# Side-chain replacements in a minibinder for a bacterial cupin

The target is a bacterial cupin type-2 domain-containing protein: MSTDDKAALPRRVITGISDGRSVFVSDGPAPNAHLHASIPGFMTSVCWATQPRPELPVDGLEPALPGIRITPSVGETRLMVVRFPPDSVMADPSFDPAAADAEQRMHLPGLAELFERENPGMHTTDSIDYDIVLDGEIWLELDDGAEVHLKQGDVAIQCGTRHAWRNKGTSPATMAFVLIGAARS

The starting binder has 70 residues: MFKSKEEAIAYMRALAAEAKELAETGDEPIKYAGLYRYVQKLLANSDNYTFDELEEALRRFLRFFYGFMI

Here is the predicted structure of the unmutated complex.
């Protein structure tokens, strides 16, 4: 991974306890952070994950290893940072959907299974998500063309509904997502 | 999604016509020009696909065309 690629990944700082004192125990990109080759500019990073009843102190094990399932079970959480390139990258003649599908099955397990459903282009997760625009702008699309334009600092609460993220702009958008696994009734 | 390869081809022809119109008259011309090109590529090569392969290729492209899954 080149120096420029590494600098493009989110920095994760983790704290801990050593001899009763607060310390920094890690500083760098999460081990699963990935710059997608099939969708230029698309970056995904799971920065942290918790079990349904998280405990302190944490056990010191890395929760976000490569291959972590993106979709949380009930009570689990996932913290993600994602960079979305403009939608136009998928309209480029060089875009290869089969390559993108294979790459996402490898690096975003859990989401590929949702893609194989009847409604292409949209997805639903069994989670309540806190979604924050960190940089740039993005559009959240729901059923029947309902859509909202979100800008830096805006928050969306995704209550387990069918949706898609659109980057209709000309610059990358960066978002944080906290996915909280929820039971569906 | 479709009952037959013929139904899928008919759908793709209608989709290509709509994409061409939206590329010329809409506010997302690059997006819909891309949809037009991809669907026409599938149509031009449709004899090389089984029904299942054609349906899967179309579904897979549309998944990415309609936005990002997160």
């Amino acid at each position: 991974m080149s120096t420029d690629d590494k600098a493009a990944l989110p920095r994760r700082v983790i704290t801990g306890i050593s001899d009763g004192r607060s310390v920094f125990v890690s500083d760098g990109p999460a081990p699963n952070a990935h710059l997608h080759a099939s969708i230029p500019g698309f970056m995904t990073s799971v920065c942290w994950a918790t079990q349904p009843r998280p405990e302190l102190p944490v056990d010191g094990l890395e929760p976000a290893l490569p291959g972590i399932r993106i979709t949380p079970s009930v009570g689990e959480t996932r913290l993600m940072v994602v960079r979305f390139p403009p939608d136009s990258v998928m309209a480029d003649p060089s875009f290869d959907p089969a390559a993108a599908d294979a790459e996402q099955r490898m690096h975003l397990p859990g989401l590929a299974e949702l893609f194989e459903r009847e409604n292409p282009g949209m997805h639903t997760t069994d989670s309540i998500d806190y979604d924050i625009v960190l940089d740039g702008e993005i559009w959240l699309e729901l059923d029947d063309g309902a859509e909202v334009h979100l800008k830096q600092g805006d928050v969306a609460i995704q209550c387990g509904t069918r949706h898609a993220w659109r980057n209709k702009g000309t610059s990358p958008a960066t978002m944080a997502f906290v996915l909280i696994g929820a039971a569906r009734s | 999604m479709f009952k037959s390869k013929e139904e899928a081809i008919a759908y793709m022809r209608a989709l290509a016509a709509e994409a061409k119109e939206l590329a010329e008259t809409g506010d997302e011309p690059i997006k819909y020009a891309g949809l037009y090109r991809y669907v026409q590529k599938l149509l031009a090569n449709s004899d090389n696909y089984t029904f299942d392969e054609l349906e899967e290729a179309l579904r897979r492209f549309l998944r990415f065309f309609y936005g990002f899954m997160i």

The binder's second and third helices face a target surface that includes M90, F95, P97 and D101. Its C-terminal tail lies against target strands bearing F42, V82, F84, W165 and F177.

All structures here, and all effects on binding, are computed rather than measured. Each variant is made from the best design so far, called the reference, and compared with it.

## R59E/F61M/Y66R

Problem: In the binder's third helix, R59 rests on target P120, F61 meets target F95 and P97, and Y66 grazes target P120, G121, A164 and R166. Would you keep R59E/F61M/Y66R or drop it?

Solution: Drop it; predicted binding suffers badly, and no reliable bound arrangement emerges. Losing two aromatic rings or reversing a charge could be responsible, but the effects cannot be separated.

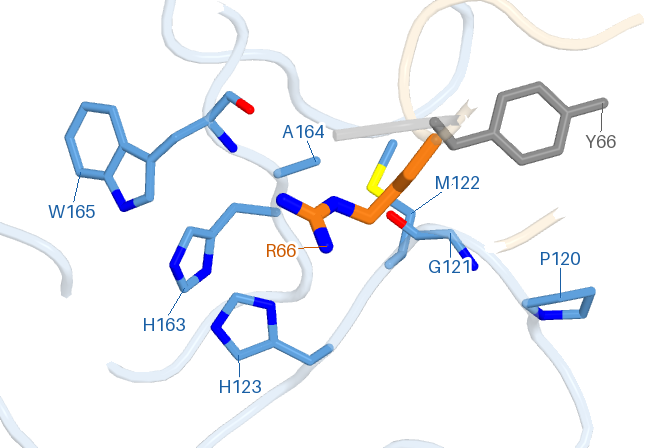
Y66R is overlaid on the reference pose near target P120, G121 and A164, with the old side chain gray, the new one orange and target residues blue. Here and below, any dashes link polar atoms that lie close in one sampled model; the text goes by what most predictions agree on, which may be fewer bonds.

## R60V

Problem: Binder R60 lies against target P97, A98 and D101, forming a salt bridge with the last. After R60V, does the binder attach better than before?

Solution: Yes, it is predicted to attach better, and this variant becomes the reference. V60 still touches P97 and D101, and binder M69 gains contact with target G121. A compact nonpolar group may suit the surface beside the proline well enough to outweigh the lost salt bridge.

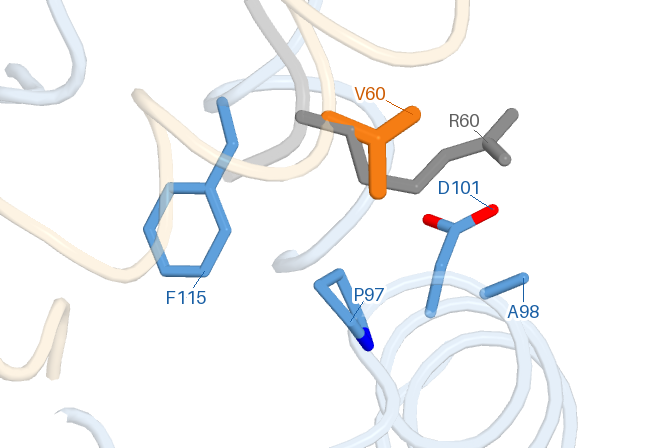
R60V is shown with target P97, A98 and D101.

## G67I

Problem: Binder G67, where the tail begins, only brushes target W165 and R166. Is G67I harmful or helpful?

Solution: Very harmful, the prediction suggests, and the binder cannot be placed with confidence. A branched side chain may crowd this spot or disfavor a backbone shape that glycine allows.

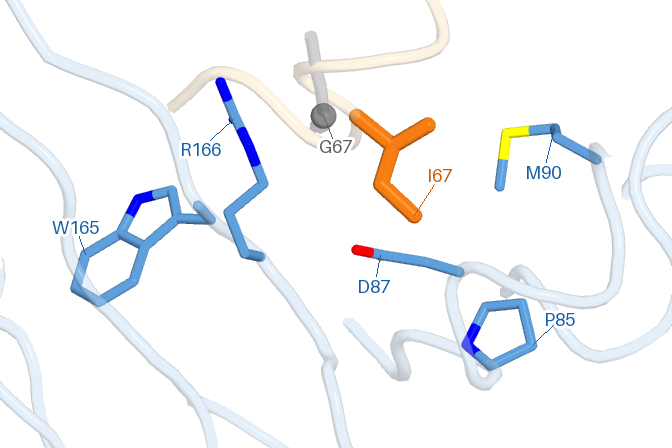
G67I is shown with target M90, W165 and R166.

## G67K

Problem: The same glycine beside target W165 and R166 becomes a flexible, positive lysine. Would you tag G67K better, worse or a tie?

Solution: Worse, as computed. K67 forms a salt bridge with target E141 and touches G121, A164 and R166. Other contacts shift both ways, with binder Y66 gaining a backbone hydrogen bond to target R166 but leaving P120 and G121. Accommodating a side chain here probably costs more than the new contacts return.

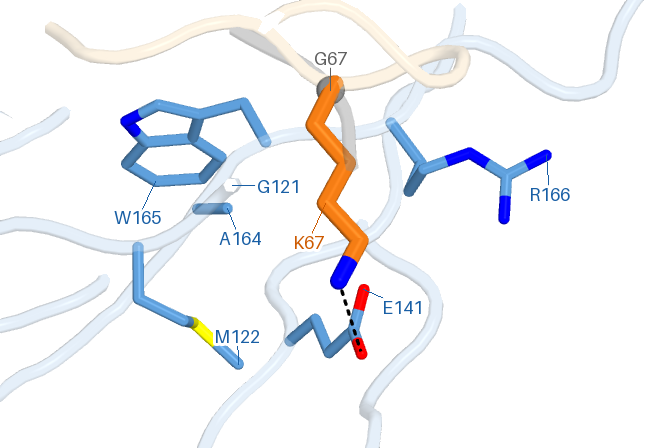
G67K is shown with target G121, E141, A164 and R166.

## K31R

Problem: K31, in the binder's second helix, leans on target R166 although both are positive. What does K31R do to affinity?

Solution: It raises predicted affinity and joins R60V in the reference. R31 keeps the same partner and the same like-charge pairing, while binder F68 gains contact with target W165 and binder M69 loses target G121. Arginines can stack their flat ends, but the contacts do not clearly explain the gain.

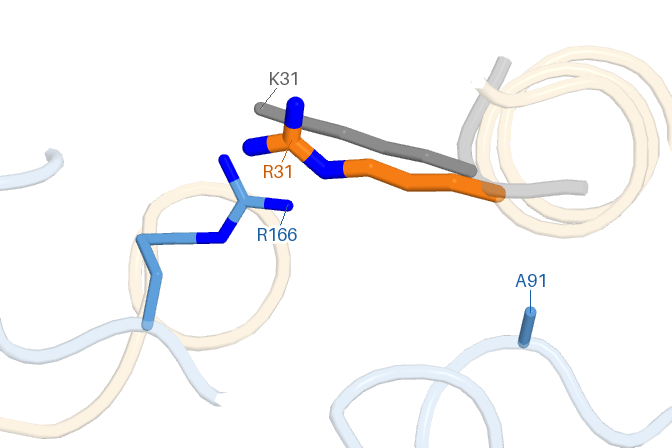
K31R is shown with target A91 and R166.

## R63N

Problem: Binder R63 makes a salt bridge with target D101, hydrogen-bonds to Q104 and touches F115. Would you keep R63N or drop it?

Solution: Either way; predicted binding hardly shifts, and the reference keeps arginine. N63 retains only the F115 contact. The two polar links may add little because water competes for them.

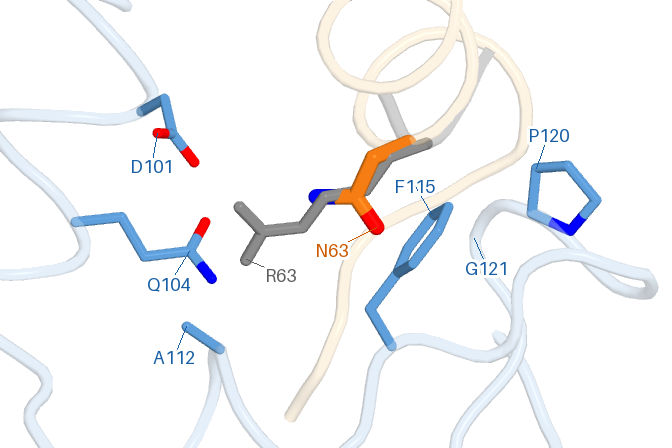
R63N is shown with target D101, Q104 and F115.

## F64S

Problem: F64, in the binder's third helix, nestles among target I39, M90, F95, P97, A100, D101 and Q104. Does the binder attach better after F64S?

Solution: No, it is expected to attach far less well, with no convincing docked structure. Small, polar serine presumably leaves this largely hydrophobic pocket unfilled.

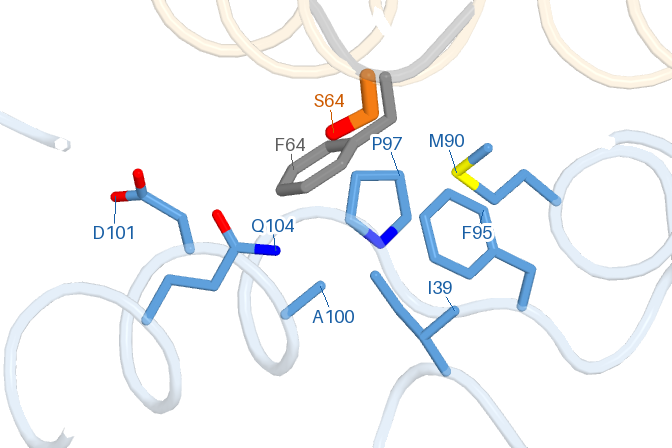
F64S is overlaid on the reference pose among target I39, M90, F95 and Q104.

## V60W/F64I/M69L

Problem: Binder V60 touches target P97 and D101, F64 occupies the pocket by target M90 and F95, and M69 meets target H123. Is V60W/F64I/M69L harmful or helpful?

Solution: Apparently very harmful, as modelling yields no trustworthy complex. All three positions stay hydrophobic, which suggests that shape matters too, though no single replacement can be blamed.

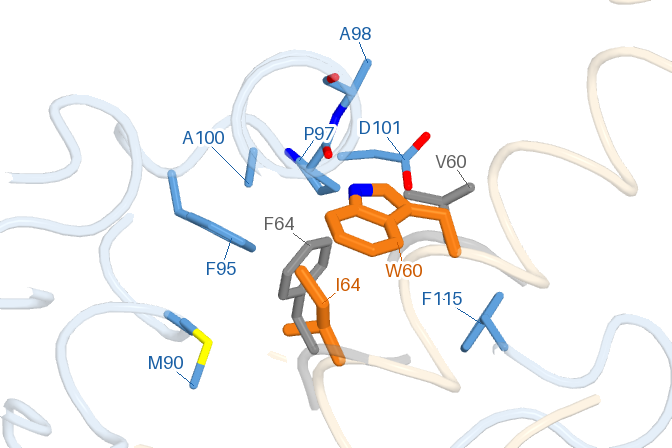
V60W and F64I are overlaid on the reference pose near target M90, F95, P97 and D101.

## I30V

Problem: I30, in the binder's second helix, skims target S88 and A91. Is I30V better, worse or a tie?

Solution: A predicted tie, so I30 stays. Valine makes the same glancing contacts, suggesting that the extra carbon does little at the interface.

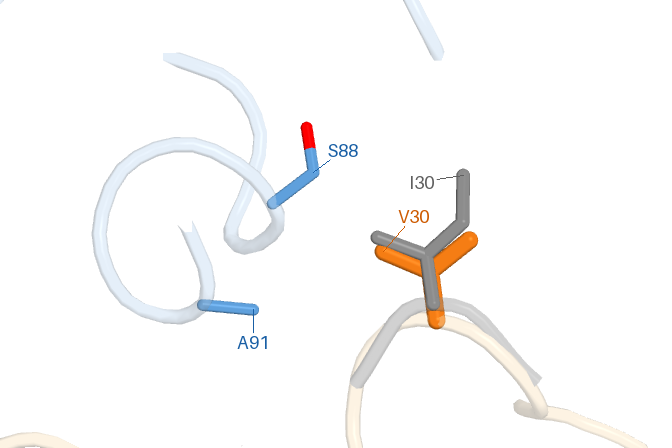
I30V is shown with target S88 and A91.

## R59K

Problem: In the current reference, binder R59 touches target F115 and sits near the target's positive R105. What does R59K do to affinity?

Solution: Nothing meaningful; computed affinity holds steady, and R59 stays. K59 only brushes target F115 and P120, so arginine's closer contact seems to contribute little.

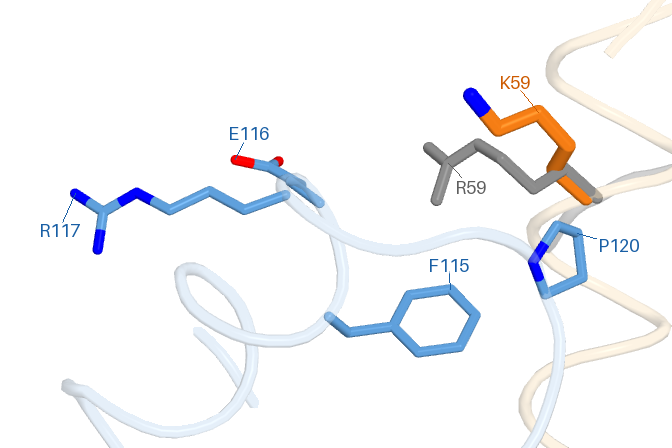
R59K is shown with target F115, R117 and P120.

## F61E

Problem: The ring of binder F61 lies against target F95 and P97. Would you keep F61E or drop it?

Solution: Drop it; predicted binding falls sharply. E61 loses F95 and scarcely reaches P97. A charged carboxylate is probably a poor cover for this nonpolar patch.

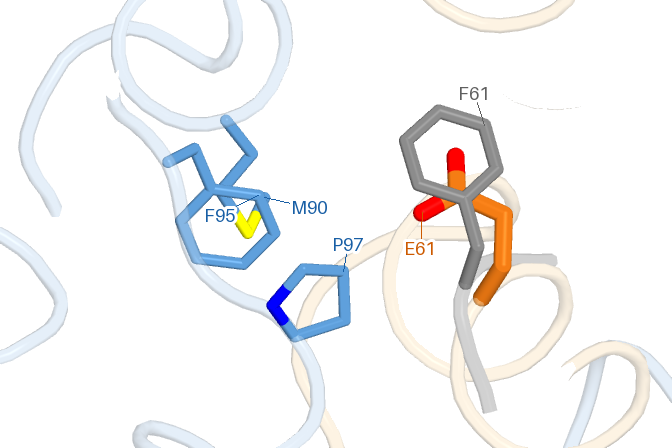
F61E is shown with target M90, F95 and P97.

## R59N/F68Y/I70K

Problem: Binder R59 touches target F115. In the tail, F68 contacts target F42, F84, P85, M90 and W165, while I70 contacts target V82, F84 and F177, and both make backbone hydrogen bonds to the target. Does R59N/F68Y/I70K attach better?

Solution: No, its modelled attachment is far poorer. All three new residues make only faint contact, and those hydrogen bonds disappear. Putting a hydroxyl and a charge among hydrophobic residues plausibly dislodges the tail, although neither is tested alone.

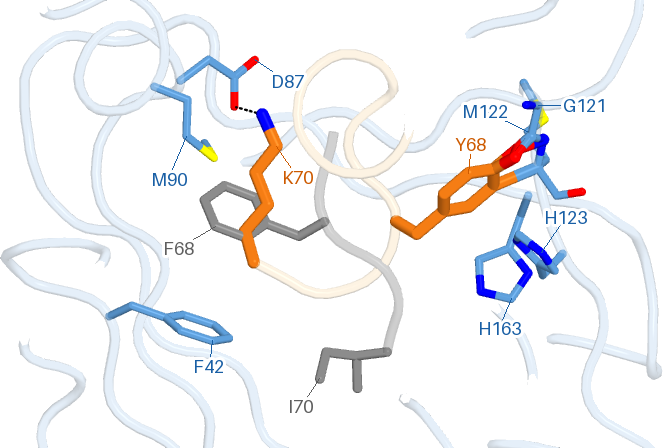
F68Y and I70K are shown with target F42, M90, H123 and H163.

## F64M

Problem: Binder F64 spans its pocket from target I39 and M90 to D101 and Q104. Is F64M harmful or helpful?

Solution: Harmful, by the prediction. M64 keeps target F95, A100, D101 and Q104 but loses I39, M90 and P97. Its slender chain seems to fill only part of the ring's space, which fits a smaller penalty than serine's.

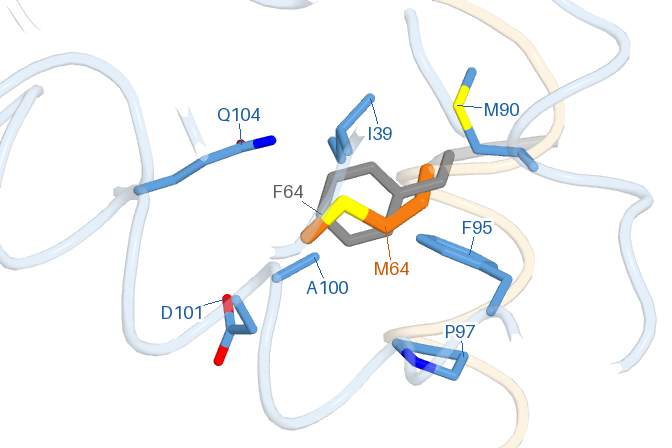
F64M is shown with target I39, M90, F95 and P97.

## R59F/V60I/F61Y

Problem: Along the binder's third helix, R59 meets target F115, V60 meets target P97 and D101, and F61 meets target F95 and P97. Would you tag R59F/V60I/F61Y better, worse or a tie?

Solution: Better, as computed, and all three enter the reference. F59 rests on target P120, and I60 adds target A98 to valine's contacts. Y61 preserves the ring contacts while hydrogen-bonding to the backbone of target M90. Broader nonpolar contact and the new bond may both help, but their shares are unknown.

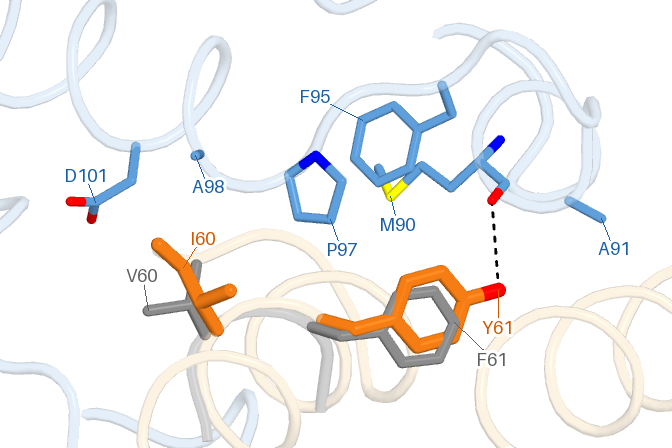
V60I and F61Y are shown with target M90, F95, P97 and A98.

## E56D

Problem: E56, in the binder's third helix, has no consistent contact with the target. What does E56D do to affinity?

Solution: Predicted affinity stays about level, so E56 remains. D56 forms a salt bridge with target R117, while binder I60 loses target A98. These changes may cancel, or each may be minor.

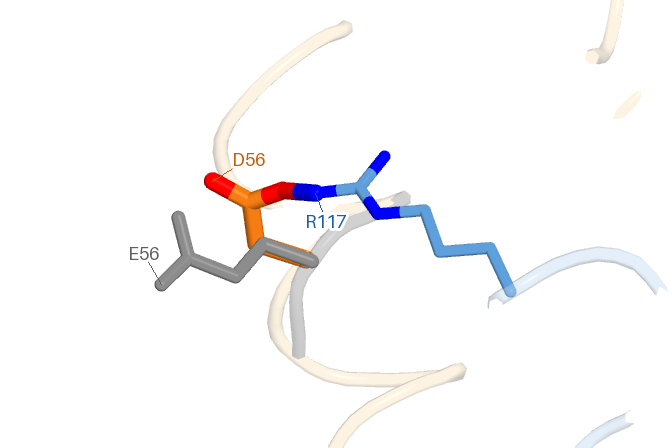
E56D is shown with target R117.

## What this target wants from a binder

The best design carries K31R/R59F/R60I/F61Y and is predicted to bind far better than the start: MFKSKEEAIAYMRALAAEAKELAETGDEPIRYAGLYRYVQKLLANSDNYTFDELEEALFIYLRFFYGFMI

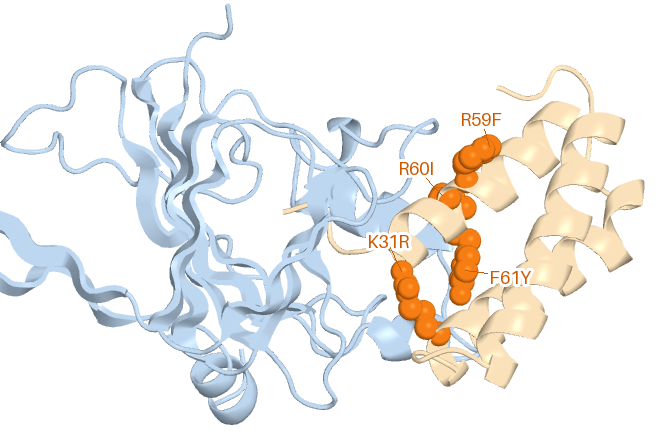
The final complex has the target in pale blue and the binder in pale orange, with side chains that differ from the start as orange spheres.

The predictions favor a closely fitted hydrophobic interface. Binder position 64 does best with phenylalanine in the pocket by target I39, M90 and F95, and position 61 with an aromatic ring over target F95 and P97. In the tail, they favor glycine at 67, with F68 and I70 against the target's strands, though the evidence for that pair comes from contacts and one combined variant.

Around this core, the predictions prefer valine or isoleucine at binder position 60 and arginine at 31. F59, I60 and Y61 are supported only as a group. Positions 30, 56, 59 and 63 tolerate the single replacements tried.

The models argue against a negative charge at 61, a smaller side chain at 64, a bulky one at 67, and probably added polarity at 68 and 70. Salt bridges are a poor guide here: predicted binding improves when one is lost at 60, holds when one is added at 56, and falls despite a new one at 67.